Q: The target is a histone family DNA-binding protein from Acidobacteriota: MTKADLIEEVSRVVEMTRKESEVIVEAIFDSIVRSLRTGDKIEIRGFGSFRTRQRQPRIGRNPKTGARVEVPAKKIPYFKPSKELKDVVNNSATPVPPTAAVPPTPEQVPNP

The starting design is a 63-residue minibinder: SSPKKILKKAFKLLLKLAEKKLEKRFDKKKVKKIIKKLEKAFGKIIKKDPGKLAQLFIDFFSS

Backbone model:
């Protein structure tokens, strides 16, 4: 299930447009990210925790100009699943992940 | 305890965190309806395929 799949599901459930449903989905994820920025940890027993991890500094490129851009180290939101949740995931039938991981264009995946 | 029940409580909490942000974009009454409908939708997804929903959070936050 991708972010786009979730937006479509939300659109059907709340009976709203895709644009409005995108706002809703983004509000959910941004609320998680914002809570992590304030130093809060979102721990949910039996499910997992939302945390931060440090990303190493790297050299990026401006996609419009190609100019070098220094990307400093920063905290990135990270979900650590519980053992119980990992067991549920391993027991479920999932689509083949390689198609979703790399070759599909990242237009469905927001930039971190 | 039931993993499905725990997942439902977890998503209730996440939706509560999002409520204030949604109130910036939508009317408070509409936000209440959206939250109720989303709780039902997440309940259905958890019932059918709890791993699929968990994988969404893993994929979204691990990049």
């Amino acid at each position: 299930m991708t972010k786009a799949d979730l937006i479509e599901e939300v659109s059907r459930v709340v009976e709203m447009t895709r644009k409005e449903s995108e706002v809703i989905v983004e509000a959910i994820f941004d609320s998680i990210v914002r809570s992590l920025r304030t130093g809060d940890k979102i721990e949910i027993r039996g499910f997992g925790s939302f945390r931060t991890r440090q990303r190493q500094p790297r050299i990026g490129r401006n996609p419009k100009t190609g100019a070098r851009v220094e990307v400093p180290a920063k905290k990135i939101p990270y979900f650590k699943p519980s053992k119980e949740l990992k067991d549920v995931v391993n027991n479920s039938a999932t689509p083949v992940p390689p198609t979703a991981a790399v070759p599909p264009t990242p237009e469905q995946v927001p930039n971190p | 305890s039931s993993p499905k029940k725990i997942l439902k409580k977890a998503f209730k909490l996440l939706l509560k965190l999002a409520e204030k942000k949604l109130e910036k974009r939508f009317d408070k009454k509409k936000v209440k309806k959206i939250i109720k409908k989303l709780e039902k939708a997440f309940g259905k997804i958890i019932k059918k395929d709890p791993g699929k929903l968990a994988q969404l959070f893993i994929d979204f936050f691990s990049s």

Where do they meet?

A: The binder's three helices cover a largely hydrophobic site: target helix residues such as L6, V10, I24, I28, F29, I32 and L85, and strand residues such as I44, F47, F50 and F79. Every structure and outcome here is a model's prediction, with no binding measured.

Q: Is F42W+D49S predicted to be affinity-enhancing, affinity-reducing or affinity-neutral?

A: Affinity-neutral, so the start remains the parent, the design to beat. Binder W42 rests on target L6 as phenylalanine did, so the larger ring finds no new partner. Binder position 49 stays peripheral.

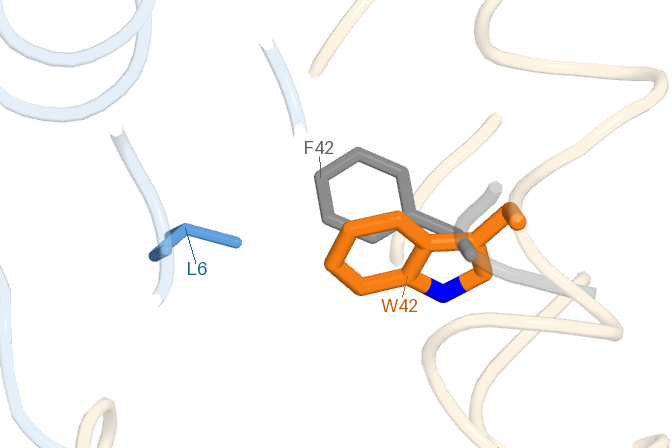
F42W beside target L6, with the old side chain gray, the new one orange and target residues blue. Each close-up shows one of several predicted models, with close polar atoms joined by dashes; the discussion ignores those that don't recur across predictions.

Q: Does F61W weaken or strengthen the predicted grip?

A: It weakens it. Binder F61 sits among target F29, I32, F50, P77 and F79, whereas the tryptophan design cannot be placed reliably. The bigger ring is probably a poor fit for that pocket.

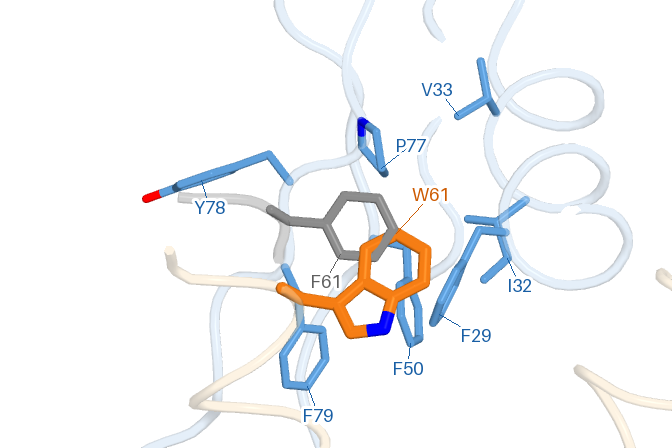
F61W among target F29, I32, F50 and F79.

Q: In a word or two, what is the predicted binding consequence of A10M+A18K?

A: Steep decline. The binding position becomes uncertain. Binder A10 lay against target I44 and F47, and binder A18 against target I28. Long side chains may crowd these spots, and burying lysine's charge is costly, but either edit could be responsible.

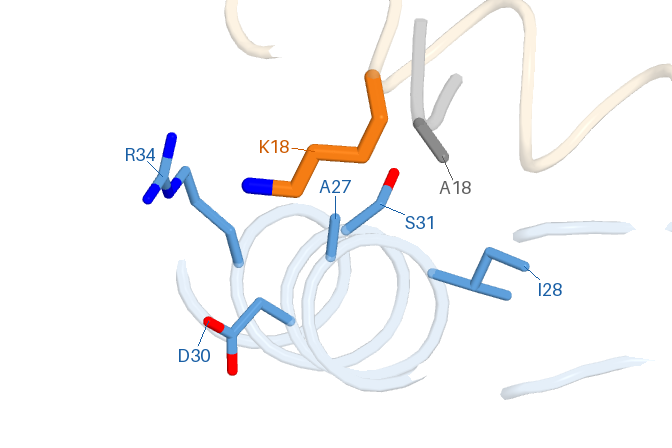
A18K near target A27, I28 and S31.

Q: Would F11W be expected to outcompete the parent?

A: Plausibly not; they look evenly matched. Binder F11 touched target F47, while tryptophan leaves it and only grazes target I28. That ring-to-ring contact seems dispensable.

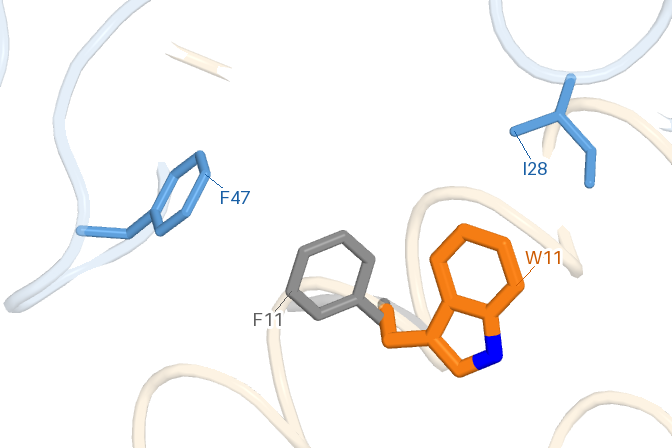
F11W with target I28 and F47.

Q: Does A41V+F60R undermine the parent's predicted binding?

A: No, it builds on it and becomes the parent. Alanine at binder 41 reached only target V13; branched valine adds E9 and V10, perhaps filling spare room between helices. Binder R60 keeps phenylalanine's contact with target F29. The gain belongs to the pair.

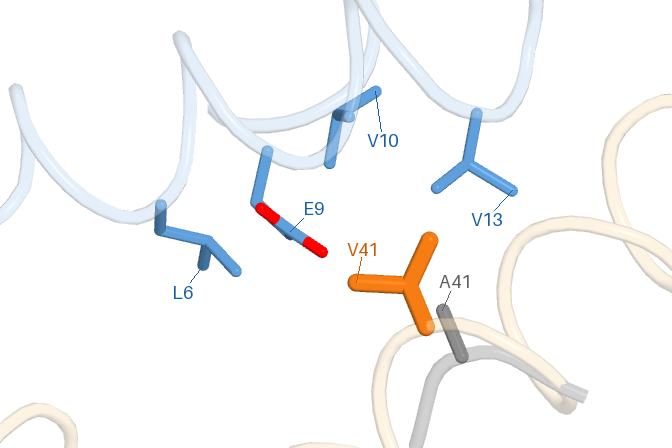
A41V against target E9, V10 and V13.

Q: How would you categorise the predicted effect of F57V+F61G?

A: Strongly affinity-reducing. No dependable complex emerges. Both binder rings nestled against target F29 and I32, and binder F61 also made a backbone hydrogen bond with target F79. Removing both likely hollows out the interface.

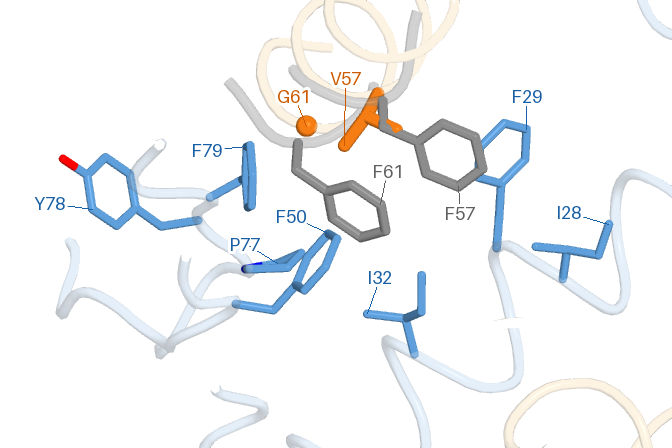
F57V+F61G laid onto the parent's pose, near target F29, I32, F50 and F79.

Q: Is the modelled grip weaker or stronger with L22W+R60I?

A: Neither; it is essentially unchanged. Binder W22 adds target I28 to leucine's I24 and A27, and binder I60 adds target K3. Contacts disappear elsewhere, including binder F57's with target I28, so the bulk may simply trade one contact for another.

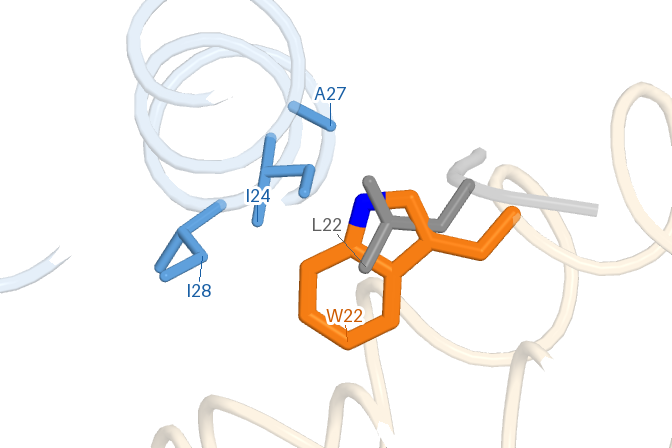
L22W beside target I24, A27 and I28.

Q: Briefly, what does L15E+F26Y+R60Q+F61M do to predicted binding?

A: A sharp decline. The design has no trustworthy placement. Binder 15 brings a charge where leucine met target I28, and binder 61 loses its pocket-filling ring. Both are suspects, though the edits at binder 26 and 60, formerly against target M16 and F29, cannot be cleared.

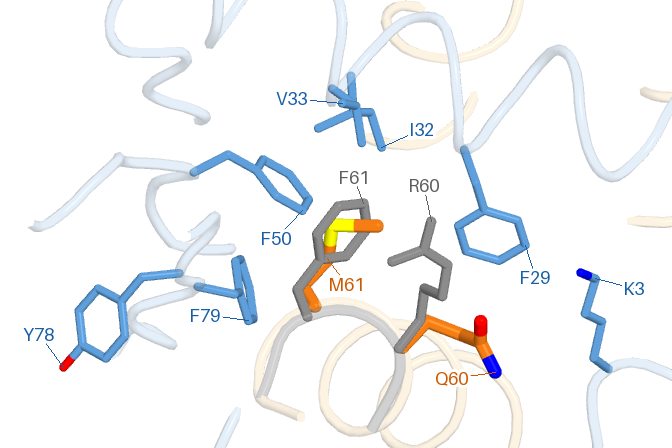
R60Q+F61M near target K3, F29, F50 and F79.

Q: Would F11M outcompete the parent in the model?

A: Yes, plausibly it would, and it is carried forward. Methionine keeps the contact with target F47, while binder F57 shifts from target I28 to F47 and binder G51 gains a backbone hydrogen bond to target S92. The flexible side chain may let its neighbours settle better.

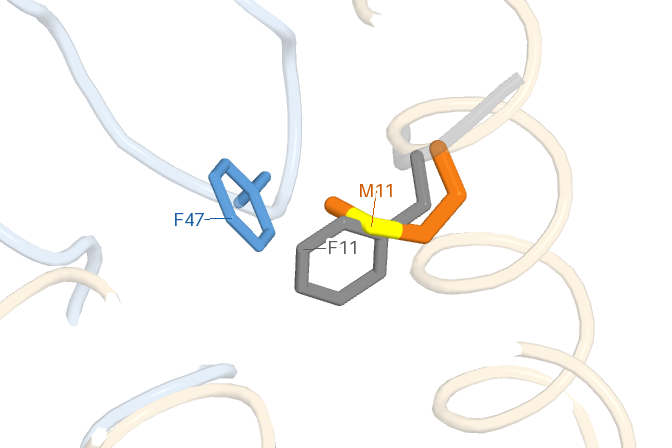
F11M against target F47.

Q: Is A54I expected to undermine what the parent does well?

A: Yes, it undermines it. Isoleucine reaches target V88 and V89 as well as alanine's L85, but binder G51 loses its hydrogen bond and binder L56 leaves target M1. The extra bulk may prop the third helix out of position.

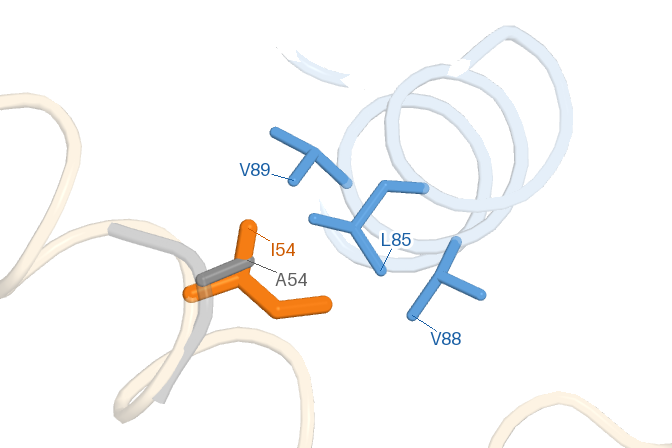
A54I facing target L85, V88 and V89.

Q: Which predicted category fits A18L+K21E+Q55K+R60N?

A: Affinity-reducing. Binder E21 swaps lysine's salt bridge with target D30 for one with R34, and binder L18 adds target A27. Binder K55 finds no lasting partner, and binder N60 stays on target F29. Meanwhile binder L15 loses target I28, possibly displaced by L18, though no edit is isolated.

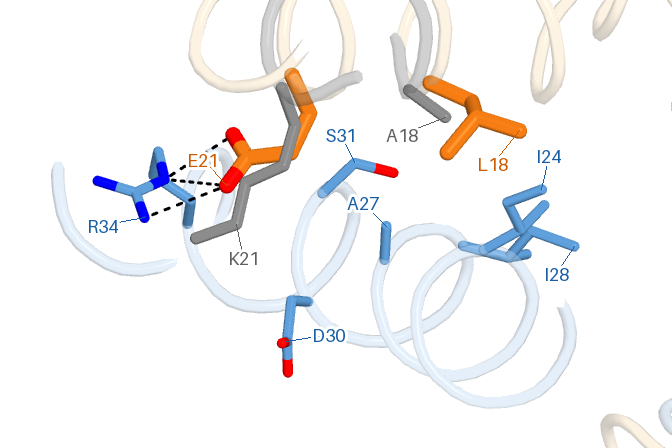
A18L+K21E near target A27, I28, D30 and R34.

Q: Does K21L+K52A loosen or tighten the computed grip?

A: It tightens it, giving a new parent. Lysine at binder 21 paired with target D30 but sat near the like-charged R34. Leucine lies along target A27, D30, S31 and R34, so added packing without repulsion may outweigh the lost salt bridge. Binder A52 still touches target M1 and may share the credit.

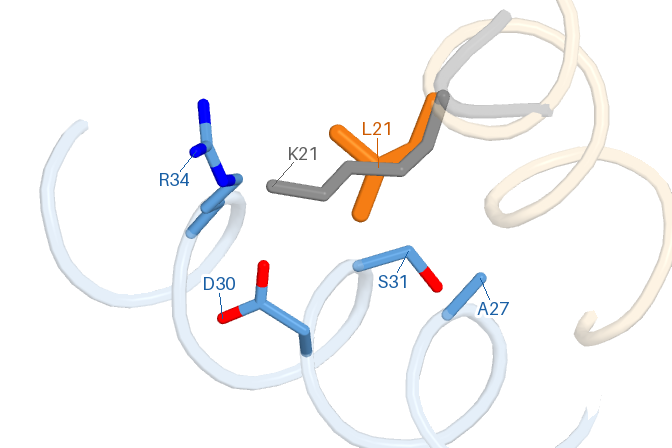
K21L along target A27, D30, S31 and R34.

Q: What is the predicted binding consequence of L7M+K44R+G51A+R60M?

A: Improvement. This becomes the parent. Binder M7 keeps target F47 and reaches L85. At binder 44, a lysine near the like-charged target R12 gives way to an arginine bridging to target E9. Binder A51, better suited to a helix than glycine, rests on target V88, and binder M60 touches target K3 as well as F29. Any of these could contribute.

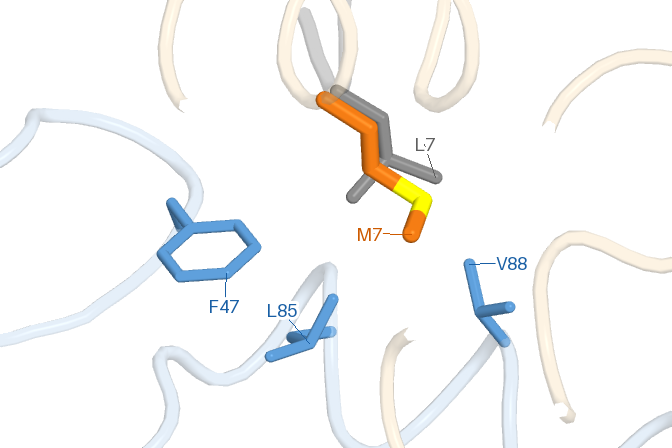
L7M with target F47, L85 and V88.

Q: Is R25K predicted to beat the parent?

A: Plausibly not; they look level. Both long, positive side chains lean on target V23, so little changes chemically.

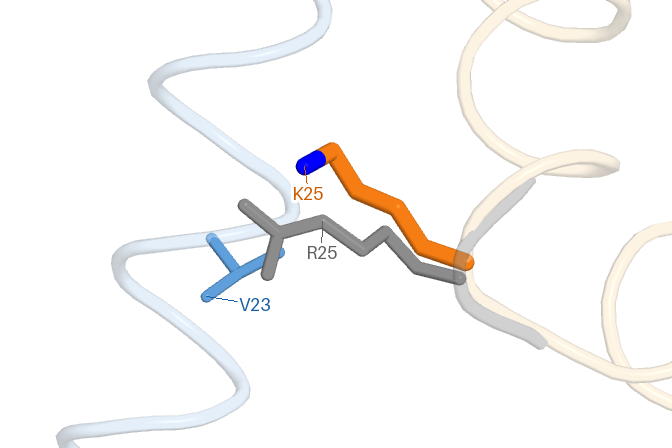
R25K beside target V23.

Q: Does L38F+F57Y undermine the parent's modelled binding?

A: Yes, severely. Binder F38 adds target V25 and I28, but binder Y57 loses F50 and F79, and binder F26 and K30 leave target M16. Tyrosine's hydroxyl may suit the greasy pocket poorly, or the new ring at 38 may push the helices aside.

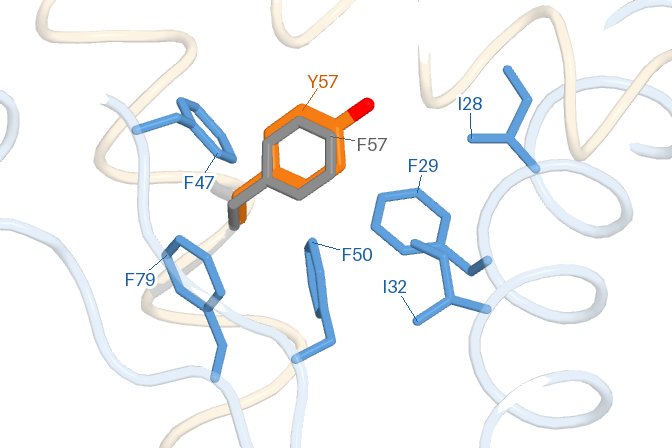
F57Y among target F29, F47, F50 and F79.

Q: How does the prediction classify M11G+K30M+A51V+Q55V?

A: Strongly affinity-reducing. Glycine at binder 11 gives up target F47 and may loosen the helix. Binder M30 only brushes target M16, binder V51 moves from target V88 to V89, and binder V55 has no consistent partner. The blame cannot be divided.

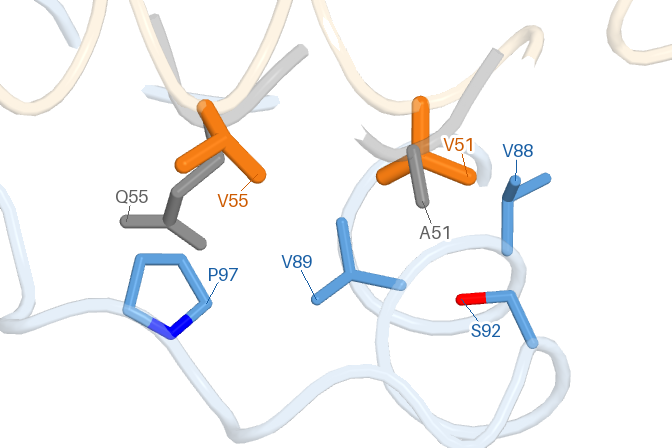
A51V+Q55V near target V88, V89 and S92.

Q: Should A52I+F61T weaken or strengthen the predicted hold?

A: Weaken it greatly. Binder I52 keeps target M1, but small, polar T61 retains only target F50 from the ring's pocket, and binder F57 loses target F50 and F79. The emptied pocket is the likelier cause.

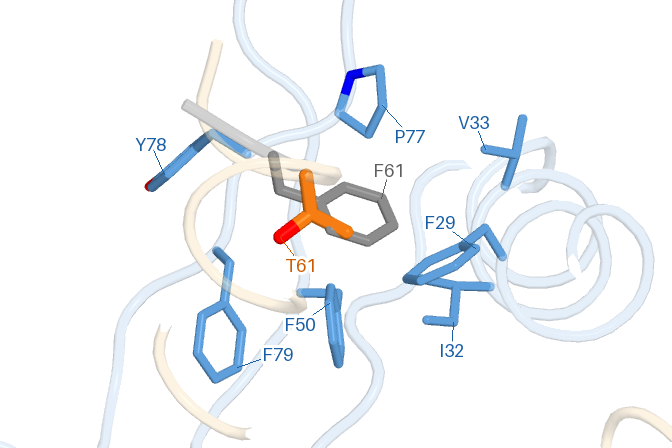
F61T among target F29, I32, F50 and F79.

Q: In short, what is the expected effect of L17F+F57L on binding?

A: A large decline. Binder F17 meets target I42 more firmly than leucine did, but binder L57 no longer reaches target F50, and binder M11 loses target F47. A flat ring may fit position 57 better, though F17 could also be at fault.

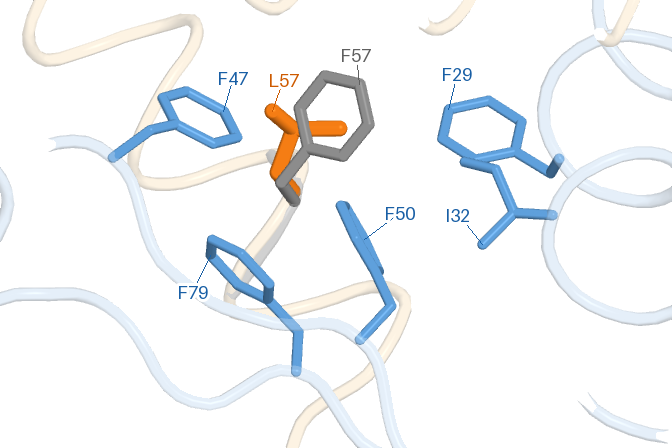
F57L among target F29, F47, F50 and F79.

Q: Would R25V+I34E be expected to win against the parent?

A: Plausibly not; they look evenly matched, so the parent stays. Binder V25 lets go of target V23. Binder E34 loses target I24 but keeps M16 and hydrogen-bonds to the backbone of target E15, despite their like charges. Binder K37 gains a salt bridge to that E15, so losses and gains may cancel.

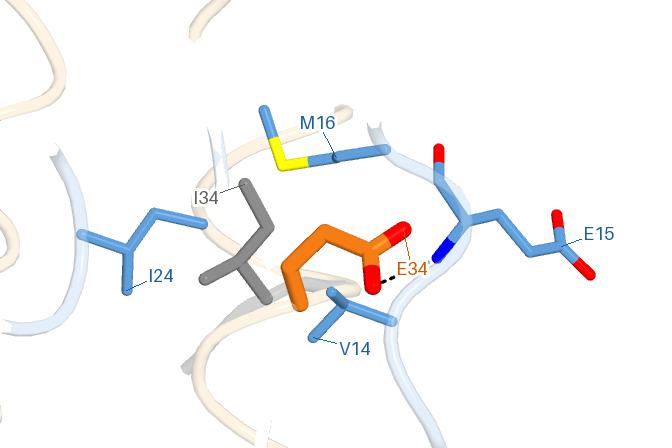
I34E near target V14, E15, M16 and I24.

Q: Which design is best overall?

A: The one carrying L7M+F11M+K21L+A41V+K44R+G51A+K52A+F60M, predicted to bind far better than the start, with a confidently modelled interface: SSPKKIMKKAMKLLLKLAEKLLEKRFDKKKVKKIIKKLEKVFGRIIKKDPAALAQLFIDMFSS

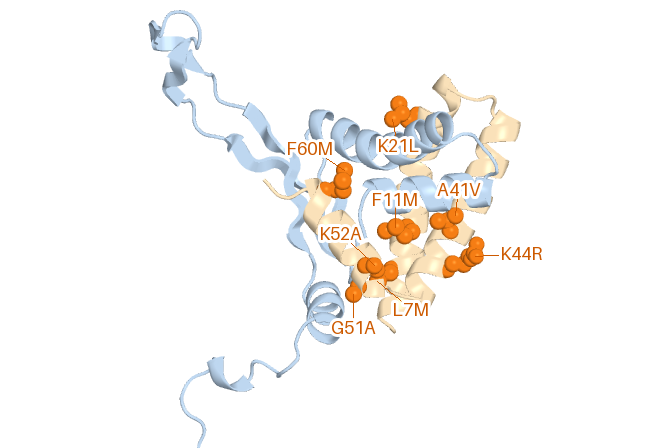
The final complex, with the target pale blue, the binder pale orange and side chains that differ from the start as orange spheres.

Q: What does this target want from a binder?

A: The predictions favor phenylalanine at binder 57 and 61, against target F29, F50 and F79. Every design replacing either fares worse, though only F61W is a lone edit. Around them, binder L14, L22, L38 and L56 supply hydrophobic packing. Methionine suits binder 11, beside target F47.

With evidence only from combined edits, the predictions also favor methionine at binder 7 and 60, valine at 41, alanine at 51 and 52, leucine at 21 between target D30 and R34, and arginine at 44 facing target E9. Binder 25 and 34 appear tolerant.

They disfavor enlarging binder A54, and probably A10 and A18, as well as placing charges against target I28. Extra contacts from a bulkier side chain often come at the expense of its neighbours.